Nanobody substitutions against the S23 ribosomal protein

The target is the S23 ribosomal protein from Bacteroidota.

Target sequence: MTHNFKELKIWQLGLEIARLSYKVTRTFPDEEKYVLTSQIRRAAISIPSNIAEGSGRSTDSQFCHFLDISLGSSCELETQMILAFEFNYFDKTHFETFNELIGEFRRRTRSFKSKLQNQTR

Starting nanobody (the binder, numbered sequentially): QVQLVETGGGLVQAGGSLRLSCAASGNIYRVLQRGWYRQAPGKQRELVAAILSTGSTSYADSVQGRFTISRDNAKNAVYLQMNSLTPEDTAVYFCNALGYESPGSLSLDDYWGQGTQVTVSS

Backbone model:
Amino acid sequence: MTHNFKELKIWQLGLEIARLSYKVTRTFPDEEKYVLTSQIRRAAISIPSNIAEGSGRSTDSQFCHFLDISLGSSCELETQMILAFEFNYFDKTHFETFNELIGEFRRRTRSFKSKLQNQTR
Amino acid sequence: QVQLVETGGGLVQAGGSLRLSCAASGNIYRVLQRGWYRQAPGKQRELVAAILSTGSTSYADSVQGRFTISRDNAKNAVYLQMNSLTPEDTAVYFCNALGYESPGSLSLDDYWGQGTQVTVSS
Repeated sequence: MTHNFKELKIWQLGLEIARLSYKVTRTFPDEEKYVLTSQIRRAAISIPSNIAEGSGRSTDSQFCHFLDISLGSSCELETQMILAFEFNYFDKTHFETFNELIGEFRRRTRSFKSKLQNQTR
Repeated sequence: QVQLVETGGGLVQAGGSLRLSCAASGNIYRVLQRGWYRQAPGKQRELVAAILSTGSTSYADSVQGRFTISRDNAKNAVYLQMNSLTPEDTAVYFCNALGYESPGSLSLDDYWGQGTQVTVSS
């Protein structure tokens, strides 16, 4: 099966999560610039980046490994966004949008990973 | 250029109803969320209701069960039905959308209307 990562819904969702994370962190306090702001942006970028890297690997098993890394980064990002929300750094509606995107991302990524694991390698 | 325009505000007696409408005059691309916020004199702007691209809705505790957000994607419109109004609902109501200004934009932003006054008399 040929994988063009730009056509994958999971990659597109990952980009959307990253864009939202960048928008949200623009208004964080300056003291977070090198702490929570930078950590959130790094984790957010990692989500679509690992999907893209995995799609470029030689085997579906390698692709699944990078999908696991992307899923892990989504958990790290969620933790950081929960903390930022509890500190009142950003709006509840943006947090609800983030939660919907993260949930959809994980559901689709796990489904896609399952399809890769069911194929002969 | 995107313009959000609220209509349907006004003066109403307590216990009454109003329906707010919000239309966009241009394109907002890949809208993730639409919402209604309100701001009473001397208070901070607060969320009233939101509807996500998935159709999921969210409400402030103070309006749950009384207000209903809905949308019509074909008309590029969002609505807020407000029932059982009380004087505490008096505020300027703002329409909001979270999305992109153009297909080539990489910047996700909030877009706001100018607001419509809702006044609930006792």

All structures and outcomes here are computed predictions about the binding interface, not measurements.

1. Q: Binder R30 forms a salt bridge with target E16 near the like-charged R19, binder L52 rests on target T97 and E100, and binder Y59 grazes target K92. What do R30→N, L52→K and Y59→E do?

A: The predicted effect is negative, so the starting design remains the baseline. No reliable pose emerges. Losing a salt bridge or a hydrophobic contact could be responsible.

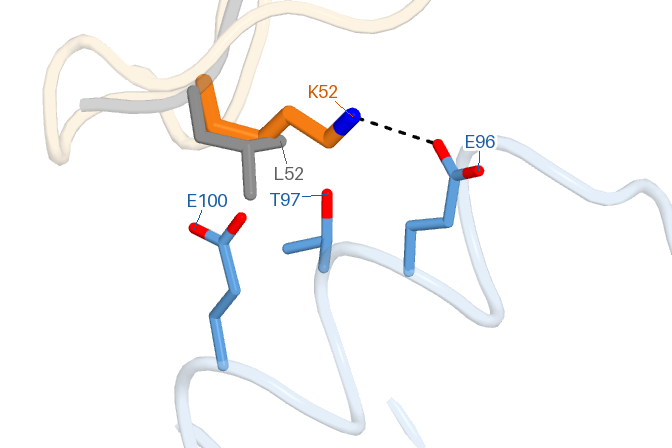
L52→K near target E96, T97 and E100, with the old side chain gray, the new one orange and target residues blue. Throughout, dashed lines are the polar contacts of just the one model drawn; the text goes by what most predictions agree on, which may be fewer bonds.

2. Q: Binder L98 lies against target K23 and H94, binder L108 against target L20, and binder D109 brushes target K23 and R26. How do L98→I, L108→F and D109→E fare?

A: They are predicted to be very damaging and are dropped. The mutant cannot be placed with confidence. Hydrophobic character and charge are preserved, which suggests that side-chain shape matters in this loop, CDR3.

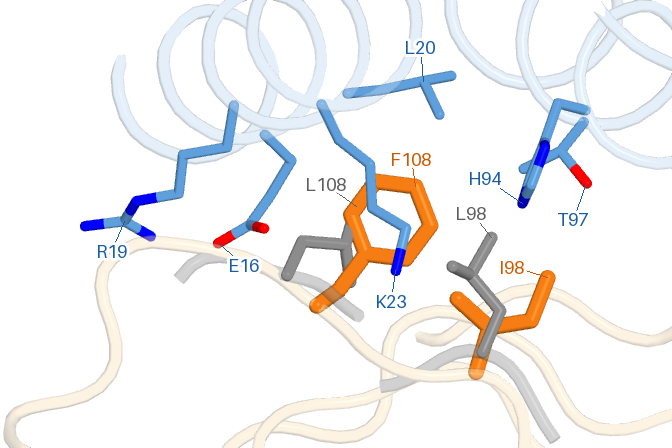
L108→F and L98→I, with target L20, K23 and H94.

3. Q: Binder Q33 touches target T93, binder L52 meets target T97 and E100, and binder Y100 contacts target E16 and R19, hydrogen-bonding to the former. What follows from Q33→R, L52→I and Y100→K?

A: The set is predicted to be tolerated, without gain, and the baseline stays. In a shifted pose, R33 forms a salt bridge with target D91 and hydrogen bonds with target T93 and H94. I52 touches target T93 and E96, and K100 pairs with target E16. Binder Y37 loses its hydrogen bonds to target D91 and T93, perhaps offsetting the new contacts.

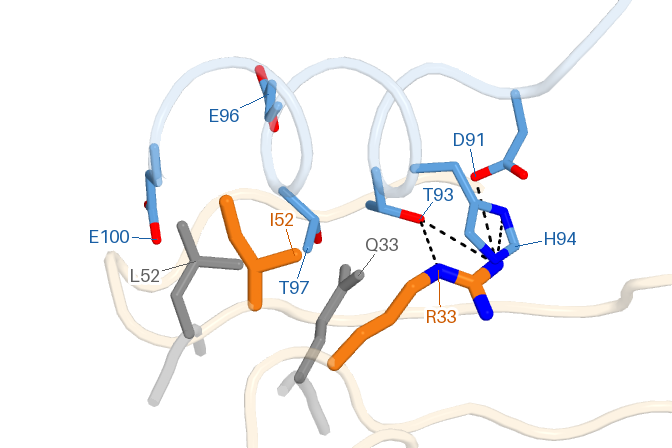
Q33→R and L52→I, with target D91, T93, H94 and E96.

4. Q: Binder D110 makes a salt bridge to target K23 and a hydrogen bond to target H94. Binder L52 sits on target T97 and E100, and binder L108 on target L20. What about L52→N, L108→V and D110→R?

A: They are predicted to impair binding severely and are not kept. There is no dependable pose. Arginine near target K23 may turn attraction into repulsion, though replacing either leucine could also contribute.

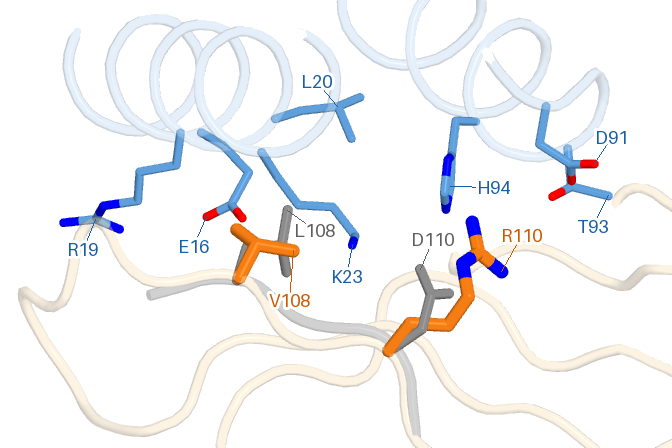
L108→V and D110→R laid onto the earlier pose, with target L20, K23 and H94.

5. Q: Binder Q33 contacts target T93, binder S58 hydrogen-bonds to target E96, and binder G104 has no steady partner. What is the effect of Q33→R, S58→T and G104→S?

A: The predicted effect is positive, and this mutant becomes the baseline. The pose shifts: R33 hydrogen-bonds to target T97 and forms a salt bridge with target E100, which binder T58 also touches. S104 stays free. The binder's framework residues Y37 and L47 now meet target E96. Arginine plausibly suits this acidic stretch of helix, but no substitution can be credited alone.

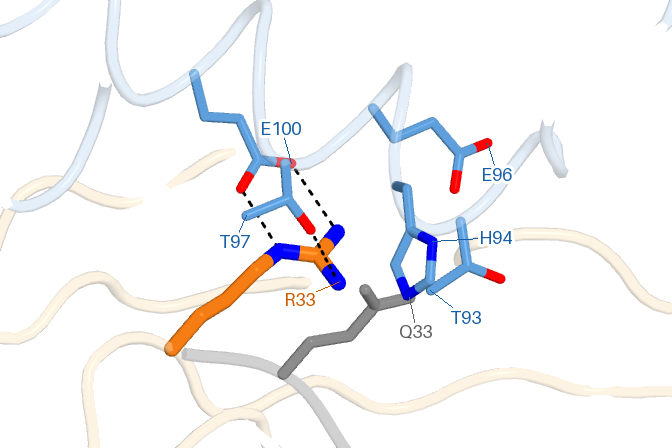
Q33→R, with target T93, T97 and E100.

6. Q: Binder L32 touches target E16 and L101, binder T58 touches target E100, and binder Y100 hydrogen-bonds to target E16 while resting on target R19. How do L32→I, T58→S and Y100→R compare?

A: Their predicted effect is neutral, leaving the baseline unchanged. I32 retains only target E16, S58 just reaches target E100, and R100 lies against target R19 despite their like charges. The contacts do not explain why this costs so little.

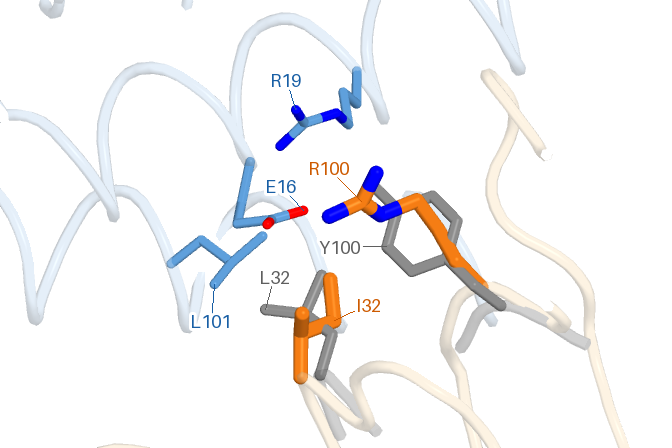
Y100→R and L32→I, with target E16, R19 and L101.

7. Q: Binder L108 covers target R19, L20 and K23, with a backbone hydrogen bond to the last. Binder D109 skims target K23, and binder D110 hydrogen-bonds to target H94. What comes of L108→V, D109→P and D110→E?

A: The combination is predicted to be damaging and is discarded. V108 reaches only target K23, P109 has no stable contact, and E110 hydrogen-bonds to target T93 near the like-charged target D91. Reduced hydrophobic coverage and charge repulsion are both plausible causes.

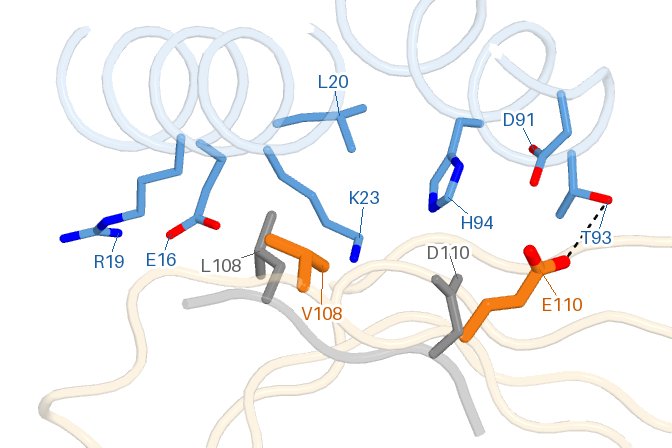
L108→V and D110→E, with target L20, K23, D91, T93 and H94.

8. Q: Binder Y100 hydrogen-bonds to target E16 and leans on target R19. What does Y100→E do alone?

A: It is predicted to be tolerated, and the baseline keeps tyrosine. The glutamate makes only faint contact with target R19, suggesting that the tyrosine's contacts contribute little.

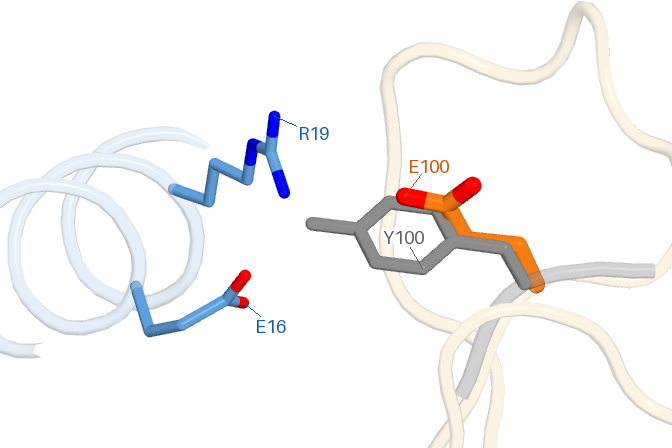
Y100→E, with target E16 and R19.

9. Q: Binder R33 has a hydrogen bond to target T97 and a salt bridge to target E100. What happens with R33→D?

A: Predicted binding is about the same, and arginine stays. D33 hydrogen-bonds to target T97 and touches target T93. As the pose shifts, binder Y37 trades its hydrogen bond with target E96 for one with target D91. The salt bridge seems dispensable when the binder can settle into other contacts.

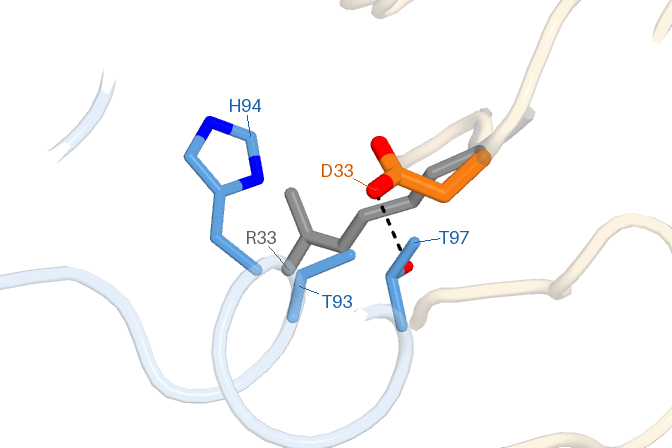
R33→D near target T93, H94 and T97, with the old binder laid onto the new pose.

10. Q: Binder L52, in CDR2, nestles against target E100, L101 and E104. What does L52→I do alone?

A: It is predicted to improve binding and joins the baseline. Isoleucine touches the same residues, so the contacts do not explain the gain. Branching nearer the backbone may fit this helix surface better. Mutant 3 carries it without a net benefit, but with other substitutions and different neighbours.

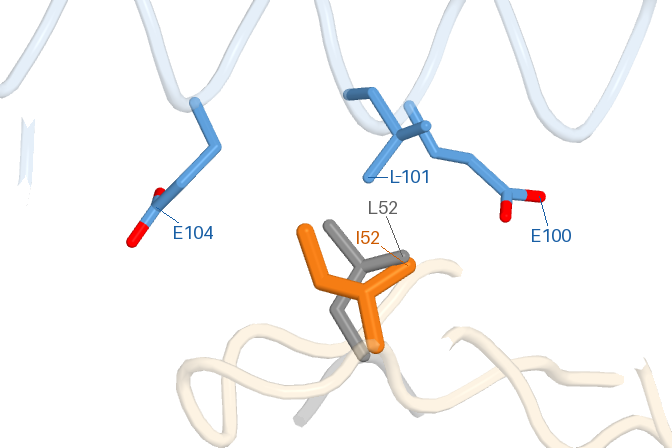
L52→I, with target E100, L101 and E104.

11. Q: Binder R33 engages target T97 and E100, binder A50 just reaches target E100, and binder L108 contacts target L20 and K23. How do R33→N, A50→K and L108→K fare?

A: The predicted effect is strongly negative, and the baseline stands. Without a trustworthy pose, the cause is uncertain. One possibility is that lysine is a poor partner for the hydrophobic target L20.

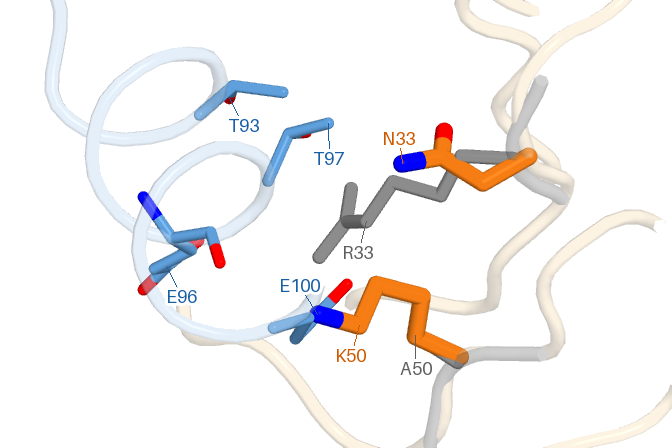
R33→N and A50→K laid onto the earlier pose, with target E96, T97 and E100.

12. Q: Binder R33 lies along target T97 and E100, making polar bonds to both. What is the result of R33→Y?

A: It is predicted to be highly damaging and is rejected. Y33 rests on target T93, H94 and T97, hydrogen-bonding to the histidine. The pose shifts, separating binder Y37 and L47 from target E96, and binder I52 from target L101. Since aspartate is tolerated here, the rigid, bulky ring is a likelier cause than the lost positive charge.

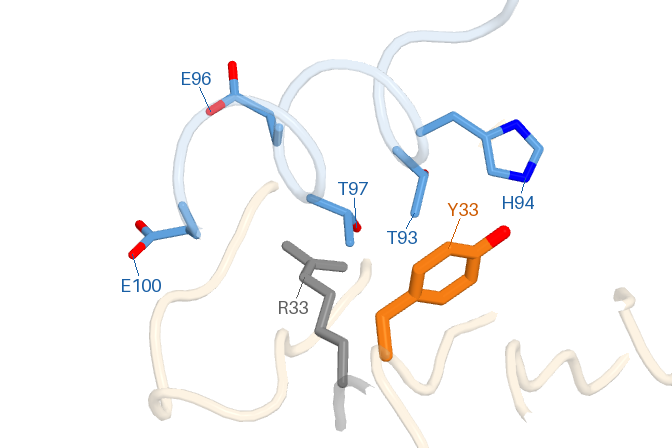
R33→Y, with target T93, H94, T97 and E100.

13. Q: Binder R33 holds target T97 and E100, binder S56 hydrogen-bonds to target R107, and binder Y100 now only brushes target E16 and R19. What do R33→I, S56→D and Y100→F bring?

A: They are predicted to impair binding greatly, and none is retained. The model finds no convincing pose. Isoleucine's side chain cannot hydrogen-bond to target T97, which may matter, but its effect is not isolated.

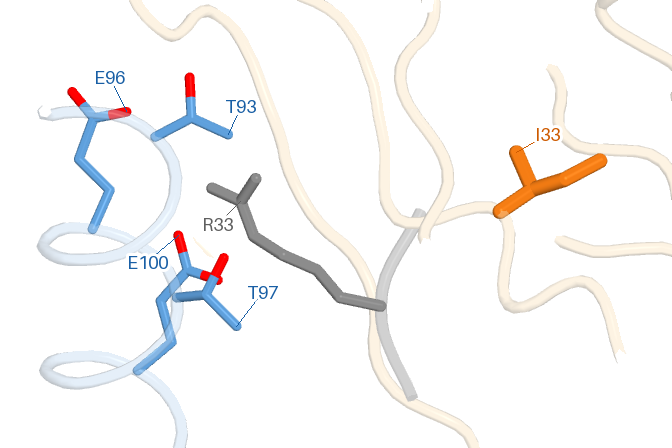
R33→I laid onto the earlier pose, with target T97 and E100.

14. Q: Binder R33 meets target T97 and E100, and binder I52 meets target E100, L101 and E104. Binder T54 touches target L13 and R108 and hydrogen-bonds to target E104. What about R33→F, I52→S and T54→L?

A: The predicted effect is sharply negative, so the baseline holds. The binder adopts a different pose, with F33 on target F85 and K92, S52 on target E86, and L54 on target E86 and F87. Together the substitutions probably remove too much of what anchors it at the earlier site.

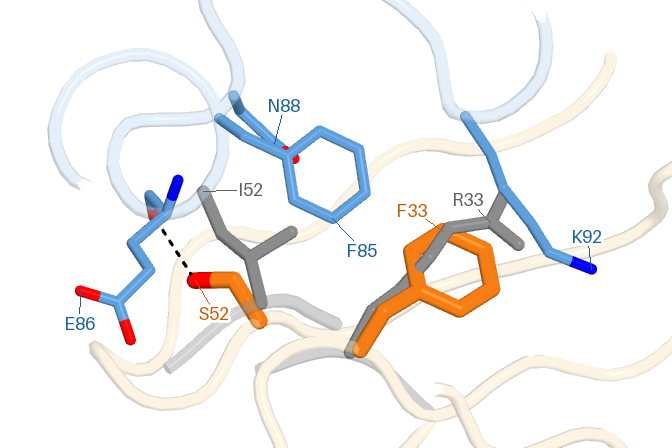
R33→F and I52→S near target F85, E86 and K92, with the old binder laid onto the new pose.

15. Q: Binder L32 rests on target E16 and L101, binder G99 has no steady contact, and binder Y100 grazes target E16 and R19. What follows from L32→I, G99→I and Y100→I?

A: The set is predicted to be advantageous and becomes the baseline. I32 keeps the same partners, and I99 has no steady one. Binder I100 and L108 now press against target R19, while binder R30 no longer sits near that like charge. Better packing and less repulsion there may explain the gain, which belongs to the substitutions jointly.

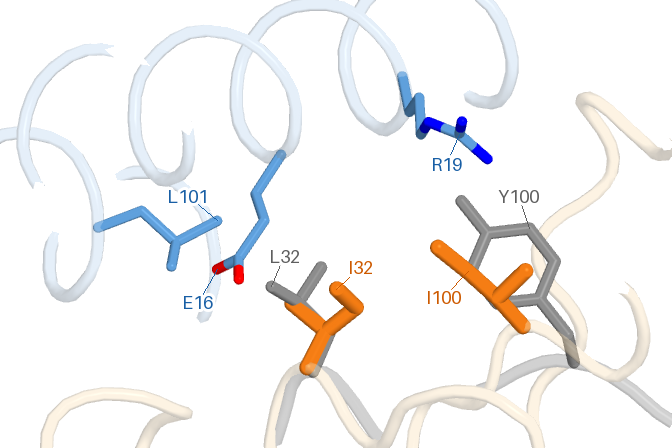
L32→I and Y100→I, with target E16, R19 and L101.

The best design overall is mutant 15, predicted to bind far better than the start. It carries L32→I, Q33→R, L52→I, S58→T, G99→I, Y100→I and G104→S.

Final sequence: QVQLVETGGGLVQAGGSLRLSCAASGNIYRVIRRGWYRQAPGKQRELVAAIISTGSTTYADSVQGRFTISRDNAKNAVYLQMNSLTPEDTAVYFCNALIIESPSSLSLDDYWGQGTQVTVSS

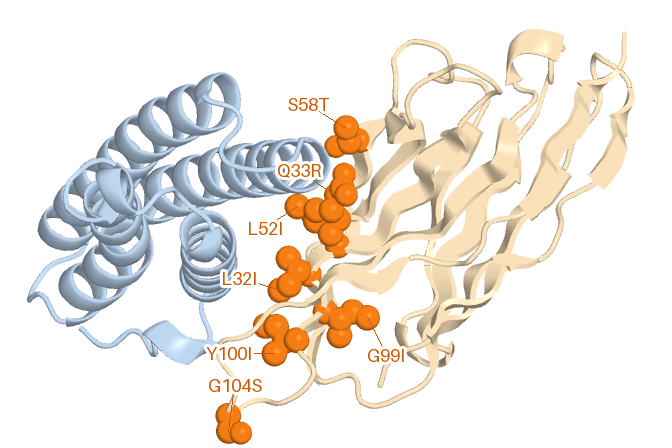
The whole final complex, with the target pale blue, the binder pale orange and side chains that differ from the start as orange spheres.

Against this helical surface, the predictions favor aliphatic side chains flanked by polar partners. Binder I32 and I52 share target L101, binder L108 covers target R19, L20 and K23, and binder I100 adds to the contact with target R19. Only isoleucine at position 52 shows a benefit on its own, and position 100 accepts varied chemistry.

For polar contacts, the favored design places binder R33 against target T97 and E100, although aspartate is tolerated there in a shifted pose. Small hydroxyl side chains at binder positions 53, 54 and 56 hydrogen-bond to target E16, E104 and R107, respectively. Binder Y37 bonds to target E96, and binder D110 to target K23 and H94.

The predictions argue most directly against tyrosine at binder position 33. With less certainty, because the substitutions come in groups, they also disfavor hydrophobic residues at 33, polar or charged residues at 52, and replacing binder L108 or D110.